Designing a nanobody against a Bacteroidota plasmid stabilization protein

A tyrosine projects from a helix in the middle of this site, on a plasmid stabilization protein from an unclassified Bacteroidota organism. The sequence shown may be just one domain of it. The binder is a nanobody of 116 residues. All structures and outcomes here come from computer modelling, and none is measured.

Target sequence: MEIVWSERASQNLHHIYEYIAHDSVYYAERFVSKMVVSIEKQLISFPHTGRFVPELTHTPYHFLKEVIFGNYRILYNPDNLPHKITIIAVVHAKQKIQKLPIEDWVIE

Starting nanobody: EVQLVESGGGLVQAGGSLRLFCAASGFIFMIHDMAWLRQAPGKRREWVALIKTNGSTEYADSVKDRFTISRDNAKNTVSLQMNSLKPEDTAIYFCARENLNKYDLWGQGTQVTVSS

Computed backbone of the complex, before any changes:
Amino acid sequence: MEIVWSERASQNLHHIYEYIAHDSVYYAERFVSKMVVSIEKQLISFPHTGRFVPELTHTPYHFLKEVIFGNYRILYNPDNLPHKITIIAVVHAKQKIQKLPIEDWVIE
Amino acid sequence: EVQLVESGGGLVQAGGSLRLFCAASGFIFMIHDMAWLRQAPGKRREWVALIKTNGSTEYADSVKDRFTISRDNAKNTVSLQMNSLKPEDTAIYFCARENLNKYDLWGQGTQVTVSS
């Protein structure tokens, strides 16, 4: 089972890193590293452990699931390709998913 | 431990090809833009190529169409394929990480020597 981080998800992590790094590069490295390791370990072991994203139930993207790390929601597709789990986005819990351009996130 | 390690340098005749590799460890590779730079004897270190997190690439005019930068986020590597090499390409080549518009992490470099 392989974890693939989309371009969008990588950019989300980059922005989180930069936000923290303005105060502490050391803490930014540690925080982002712990997030990535935690997400990958959890999803490799239990690909379907996340819940379906409630805000997307009545949309074409109802298949997306999420897991939580701190104040972040990690949106992923457990069944994108055989033996692959795709991380679609990493968003802050205060973000309103229905206001975000989800269509742009799921395009390969 | 945070580091970049270059390899693949050597001696090659003009017109030849060489592939450089850079292995990254100790940091989350996929979220950083990466670059190759080079330094010829007696000259300043110069930028050669950049690959962004989204995969887009940029090249110095002197190497455009001859060099190709690529990355493998699964293996934490950056590569530089160098074709149609010229004696002017002789230099120590460095892999670097871009962070906050600066190159904040460097490898020790790998020597490329192009003989005529």

Residues are numbered sequentially along each chain, without an antibody numbering scheme. The tyrosine is target Tyr17, and the site is helical apart from Trp5, on a strand. Every substitution is in the nanobody and is compared with the working design, the best so far.

Q: Ile31, in the CDR1 loop, packs against target Leu13, His14 and Tyr17, and a backbone hydrogen bond links it to His14. What does Ile31Asn do?

A: It ranks worse and is dropped. The model cannot place this variant reliably. A polar amide is probably a poor partner for the leucine and the aromatic rings.

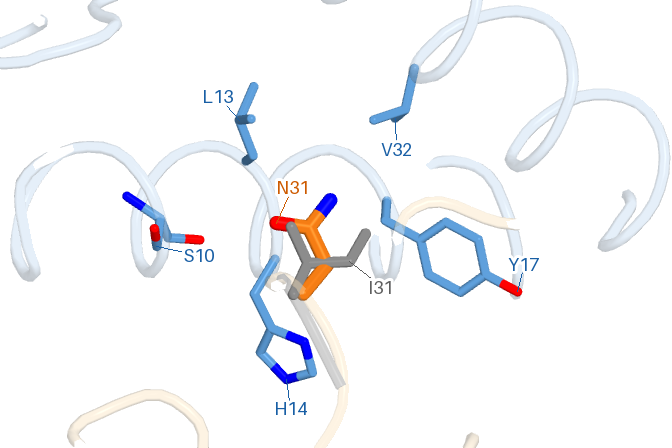
Ile31Asn laid onto the earlier pose near target Leu13, His14 and Tyr17, with the old side chain gray, the new one orange and target residues blue. Dashes in these pictures mark polar contacts in a single prediction; a bond that most other predictions lack is treated as absent in the text.

Q: Asn54, in CDR2, only grazes target Glu7 and Gln11. How does Asn54Asp fare?

A: It is predicted to be neutral, so Asn54 stays. The aspartate rests against Gln11, apparently too near the edge of the interface for its charge to matter.

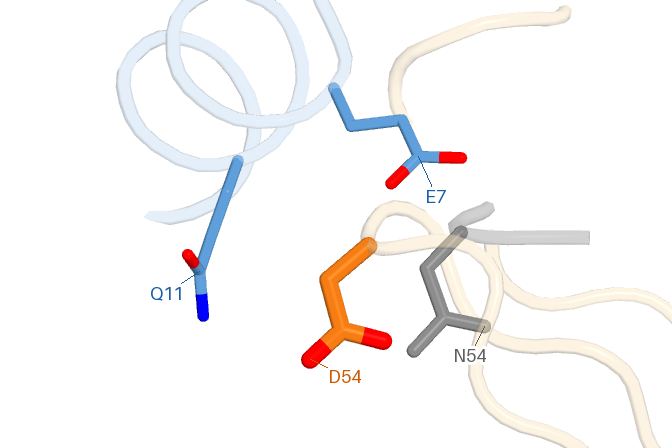
Asn54Asp beside target Glu7 and Gln11.

Q: Phe27, in CDR1, brushes target Glu29. What happens with Phe27Leu?

A: The ranking hardly moves, and Phe27 remains. Leucine makes no lasting contact with the target, suggesting that the ring contributes little there.

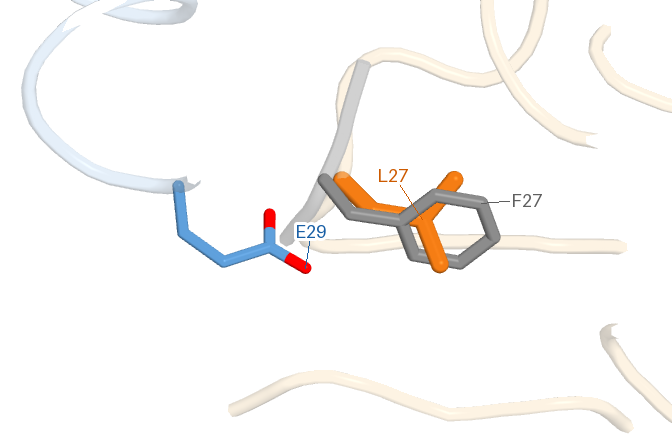
Phe27Leu near target Glu29.

Q: Met30, in CDR1, lies against target Trp5 and Val36, while Leu100, in CDR3, skims Glu18 and His22. What comes of Met30Phe/Leu100Arg?

A: The modelled interface improves, and this becomes the working design. The nanobody shifts, and its Asn99 loses a hydrogen bond to target Tyr17. Phe30 packs on Trp5, Ser10 and Leu13, while position 100 gains packing and a backbone hydrogen bond with Glu18. This trial alone cannot divide the credit.

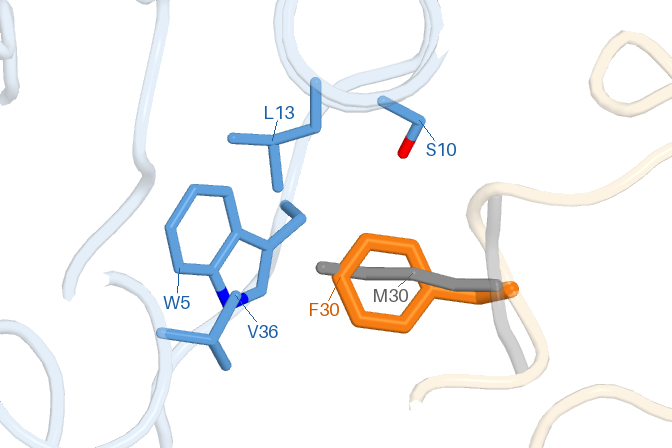
Met30Phe among target Trp5, Ser10, Leu13 and Val36.

Q: With Phe30 now against target Trp5, Ser10 and Leu13, what does the reversal Phe30Met do by itself?

A: It is predicted to weaken binding, and no dependable pose emerges. Phe30 is kept. A flat, rigid ring probably fits beside the tryptophan and leucine better than a flexible methionine.

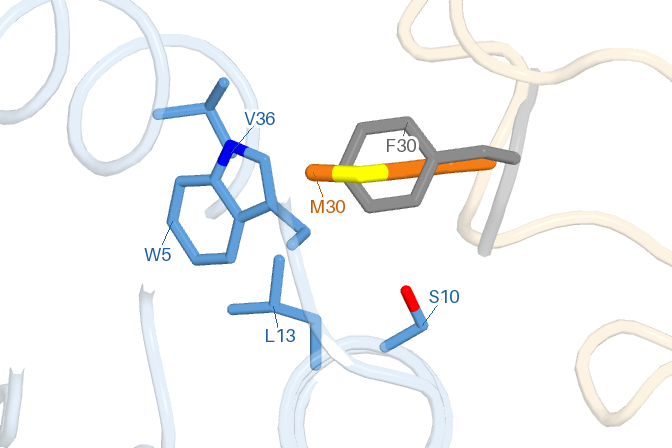
Phe30Met beside target Trp5, Ser10, Leu13 and Val36.

Q: His32, in CDR1, rests on target Tyr17. What is the effect of His32Gly?

A: The variant ranks far worse and is discarded, its placement uncertain. Glycine leaves no side chain to meet the tyrosine and may also loosen the loop.

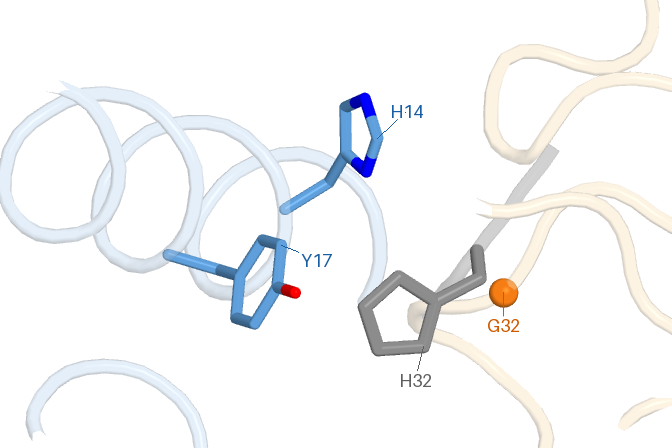
His32Gly near target His14 and Tyr17.

Q: Arg97, in CDR3, forms a hydrogen bond to target Tyr17 and a salt bridge with Glu29. How does Arg97Trp compare?

A: The modelled interface deteriorates, so Arg97 stays. There is no trustworthy pose to inspect, but tryptophan cannot pair with the glutamate's charge, which is a likely cause.

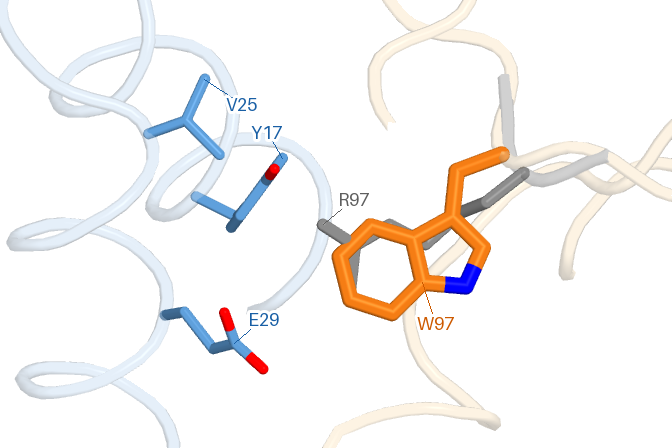
Arg97Trp near target Tyr17, Val25 and Glu29.

Q: Ile28, in CDR1, covers target Ser33 and Val36, and Phe30 meets Trp5, Ser10 and Leu13. What does Ile28Thr/Phe30Leu bring?

A: The pair is predicted to be deleterious and is set aside. The model settles on no clear arrangement. Both changes shrink a nonpolar side chain, and either or both could be responsible.

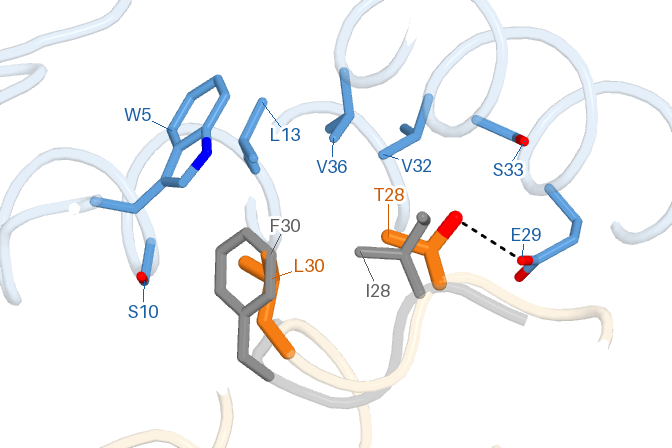
Ile28Thr/Phe30Leu with target Trp5, Leu13, Ser33 and Val36.

Q: His32Glu puts an acid in place of the ring lying on target Tyr17. What follows?

A: Predicted binding weakens sharply, and His32 is retained. The pose is unresolved. Loss of the ring may be explanation enough, though a negative charge could also be unwelcome at a site containing Glu18 and Glu29.

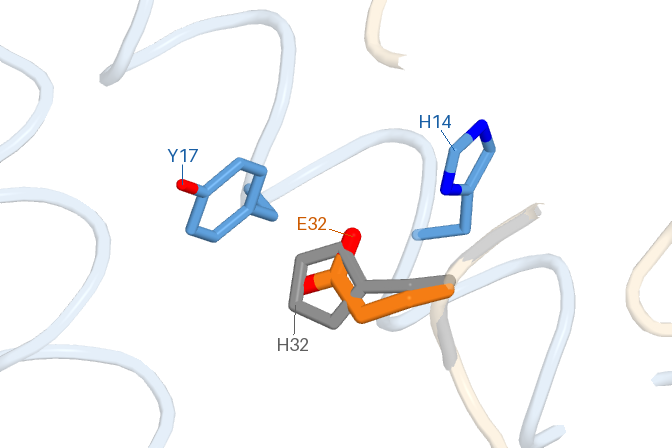
His32Glu laid onto the earlier pose near target His14 and Tyr17.

Q: His32 touches target Tyr17, and Arg100 has packing and a backbone hydrogen bond with Glu18. Where does His32Leu/Arg100Tyr land?

A: It ranks worse and is not adopted. With two changes and no reliable pose, the loss cannot be assigned to either one.

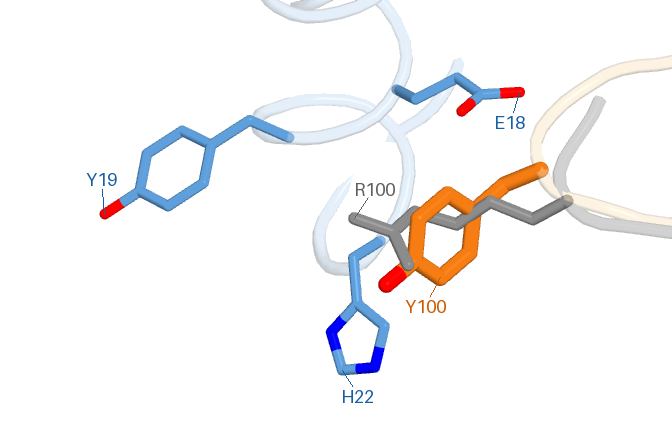
Arg100Tyr laid onto the earlier pose near target Glu18, Tyr19 and His22.

Q: His32Ser offers target Tyr17 a small polar side chain in place of the histidine. What is the result?

A: The modelled interface deteriorates greatly, with no well-defined pose, so the working design is unchanged. Polarity alone seems insufficient. Every replacement tried here lacks a ring, which points to histidine's shape against the tyrosine.

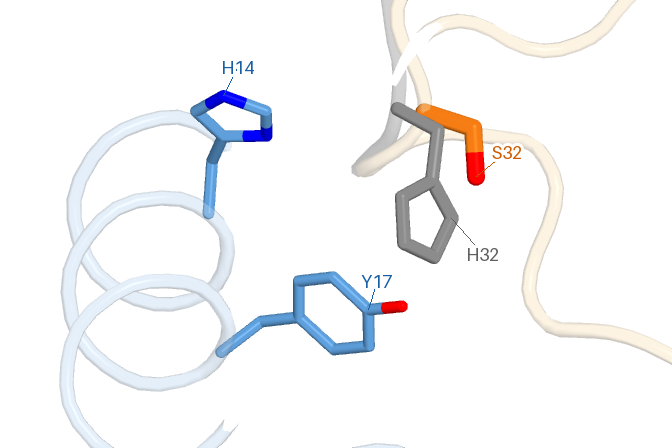
His32Ser near target His14 and Tyr17.

Q: Phe30 sits against target Trp5, Ser10 and Leu13, and Asn54 now leans on Glu7. How does Phe30His/Asn54Tyr do?

A: It is predicted to weaken binding and is left behind. The model is unsure how it docks. Histidine may be too polar for the patch, or tyrosine too bulky at 54, and the trial cannot tell these apart.

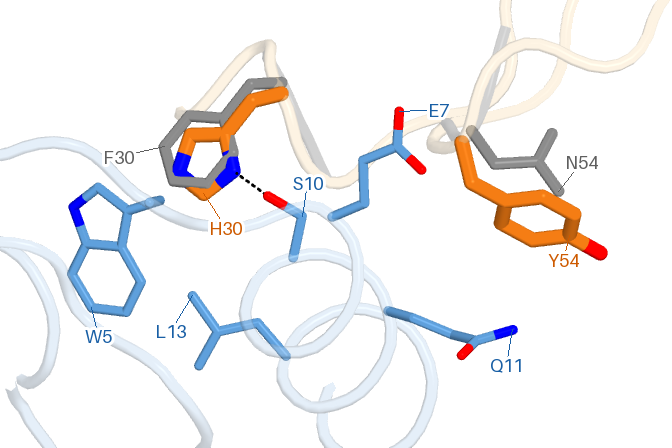
Phe30His/Asn54Tyr near target Trp5, Glu7, Ser10, Gln11 and Leu13.

Q: Thr53, in CDR2, only just reaches target Gln11 and His14. What does Thr53Tyr change?

A: It ranks better and joins the working design. Tyr53 packs on Ser10, Gln11 and His14. Its broad ring probably covers a stretch of helix that threonine is too short to use, and its hydroxyl suits these polar surroundings.

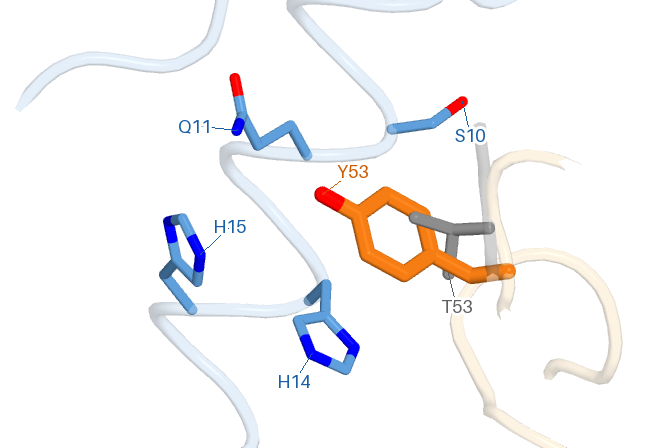
Thr53Tyr beside target Ser10, Gln11, His14 and His15.

Q: Phe30 contacts target Trp5, Ser10 and Leu13, while Asn99, in CDR3, packs on Tyr17. What about Phe30Met/Asn99Val?

A: The combination is predicted to be neutral and is not carried forward. Met30 keeps only Trp5, and Val99 grazes Tyr17 and Val25. Elsewhere, Arg100 gains contact with target Ala21, and Arg97 loses its hydrogen bond to Tyr17. Since Phe30Met alone ranks worse in an earlier design, the valine may be offsetting a loss.

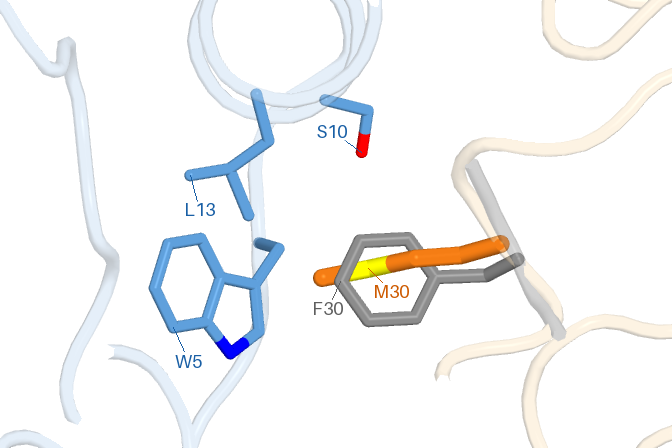
Phe30Met beside target Trp5, Ser10 and Leu13.

Q: Ile28 now lies across target Val32, Ser33 and Val36. How does Ile28Val perform?

A: It ranks about the same, and Ile28 stays. Valine reaches the same residues, although the hydrogen bond from Arg97 to target Tyr17 disappears. A slightly smaller branched hydrophobe seems adequate here.

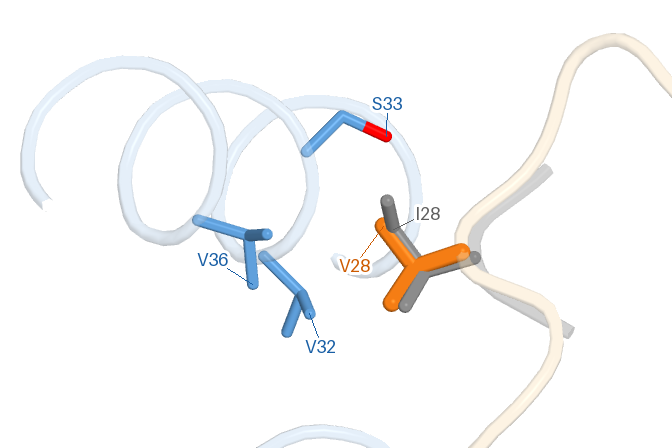
Ile28Val against target Val32, Ser33 and Val36.

Q: Tyr53 spreads over target Ser10, Gln11 and His14. What happens with Tyr53Lys?

A: The change is predicted to be deleterious, so the tyrosine is kept. Lysine holds on to His14 alone, while its neighbor Asn54 picks up target Glu7. A slender, flexible chain apparently cannot cover the helix as a ring does.

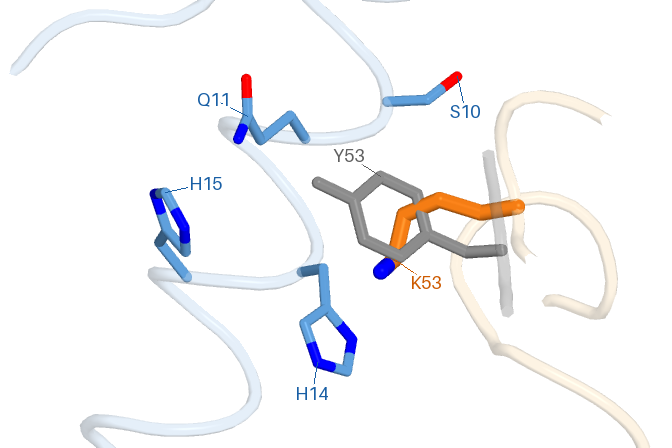
Tyr53Lys beside target Ser10, Gln11, His14 and His15.

Q: Arg100 now packs on target Glu18 and His22. What does Arg100Leu, a return to the starting residue, do?

A: It is predicted to strengthen binding and enters the working design. Leu100 touches Glu18, Ala21 and His22. Despite the nearby acid, a compact hydrophobe seems to fit over the small alanine better than arginine does. This also supports Phe30 as the source of the earlier paired gain.

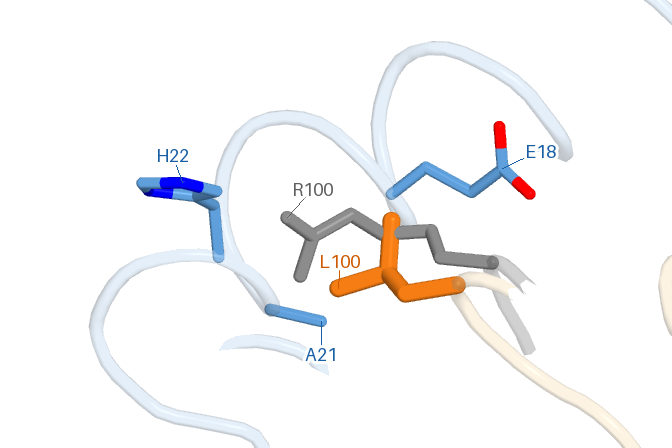
Arg100Leu beside target Glu18, Ala21 and His22.

Q: Asn99 still rests on target Tyr17. How does Asn99Val fare by itself?

A: The modelled interface improves, and Val99 is adopted. It also packs on Tyr17, so the contacts do not explain the gain. A nonpolar side chain may suit the ring better than an amide that no longer forms a hydrogen bond to it.

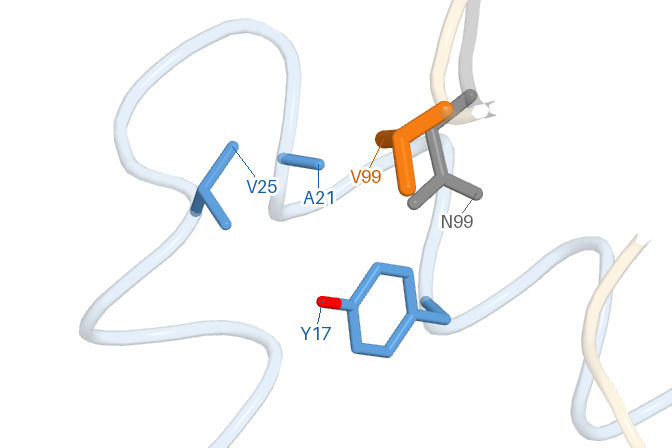
Asn99Val near target Tyr17, Ala21 and Val25.

Q: Ile31 packs on target Leu13 and Tyr17 and has its backbone hydrogen bond with His14. What is the outcome of Ile31Val?

A: It ranks worse, and Ile31 remains. Valine preserves the hydrogen bond and the Leu13 contact but no longer reaches Tyr17. Together with the asparagine result, this suggests a need for both nonpolar character and isoleucine's length.

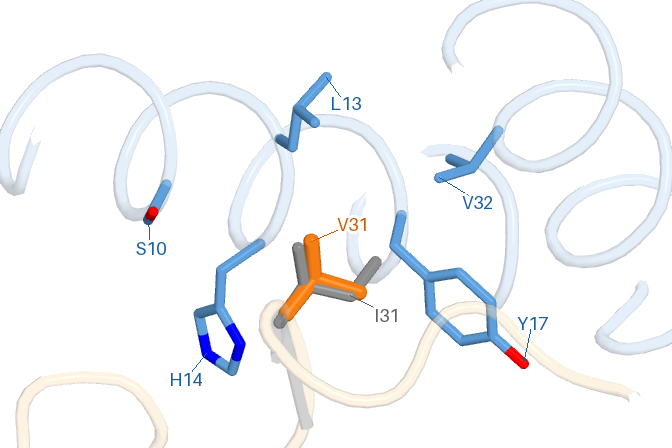
Ile31Val near target Leu13, His14 and Tyr17.

The best design overall carries Met30Phe/Thr53Tyr/Asn99Val. It ranks far better than the starting nanobody, and its interface is modelled with confidence.

Final nanobody: EVQLVESGGGLVQAGGSLRLFCAASGFIFFIHDMAWLRQAPGKRREWVALIKYNGSTEYADSVKDRFTISRDNAKNTVSLQMNSLKPEDTAIYFCAREVLNKYDLWGQGTQVTVSS

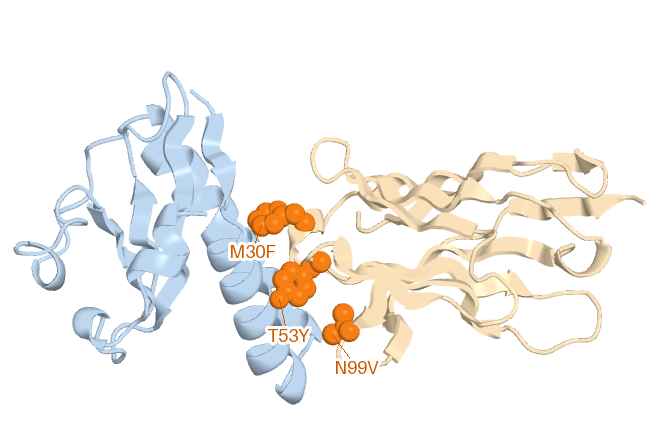
The whole final complex, with the target pale blue, the nanobody pale orange and the side chains that differ from the start as orange spheres.

The predictions favor a binder that surrounds target Tyr17. Ile31 spans that ring and Leu13, His32 and Val99 pack against it, and Arg97 forms a hydrogen bond to it while pairing with Glu29. They also favor aromatic rings at two positions: phenylalanine at 30 against target Trp5, Ser10 and Leu13, and tyrosine at 53 over Ser10, Gln11 and His14. Compact hydrophobes complete the modelled interface, with leucine at 100 over target Ala21 and isoleucine or valine at 28 near Val36. Binder positions 27 and 54 tolerate the conservative changes tried.

The predictions argue most strongly against replacing His32 with a small or acidic residue. They also disfavor a shorter or polar side chain at 31, tryptophan in place of the charge at 97, and flexible chains in place of the rings at 30 and 53.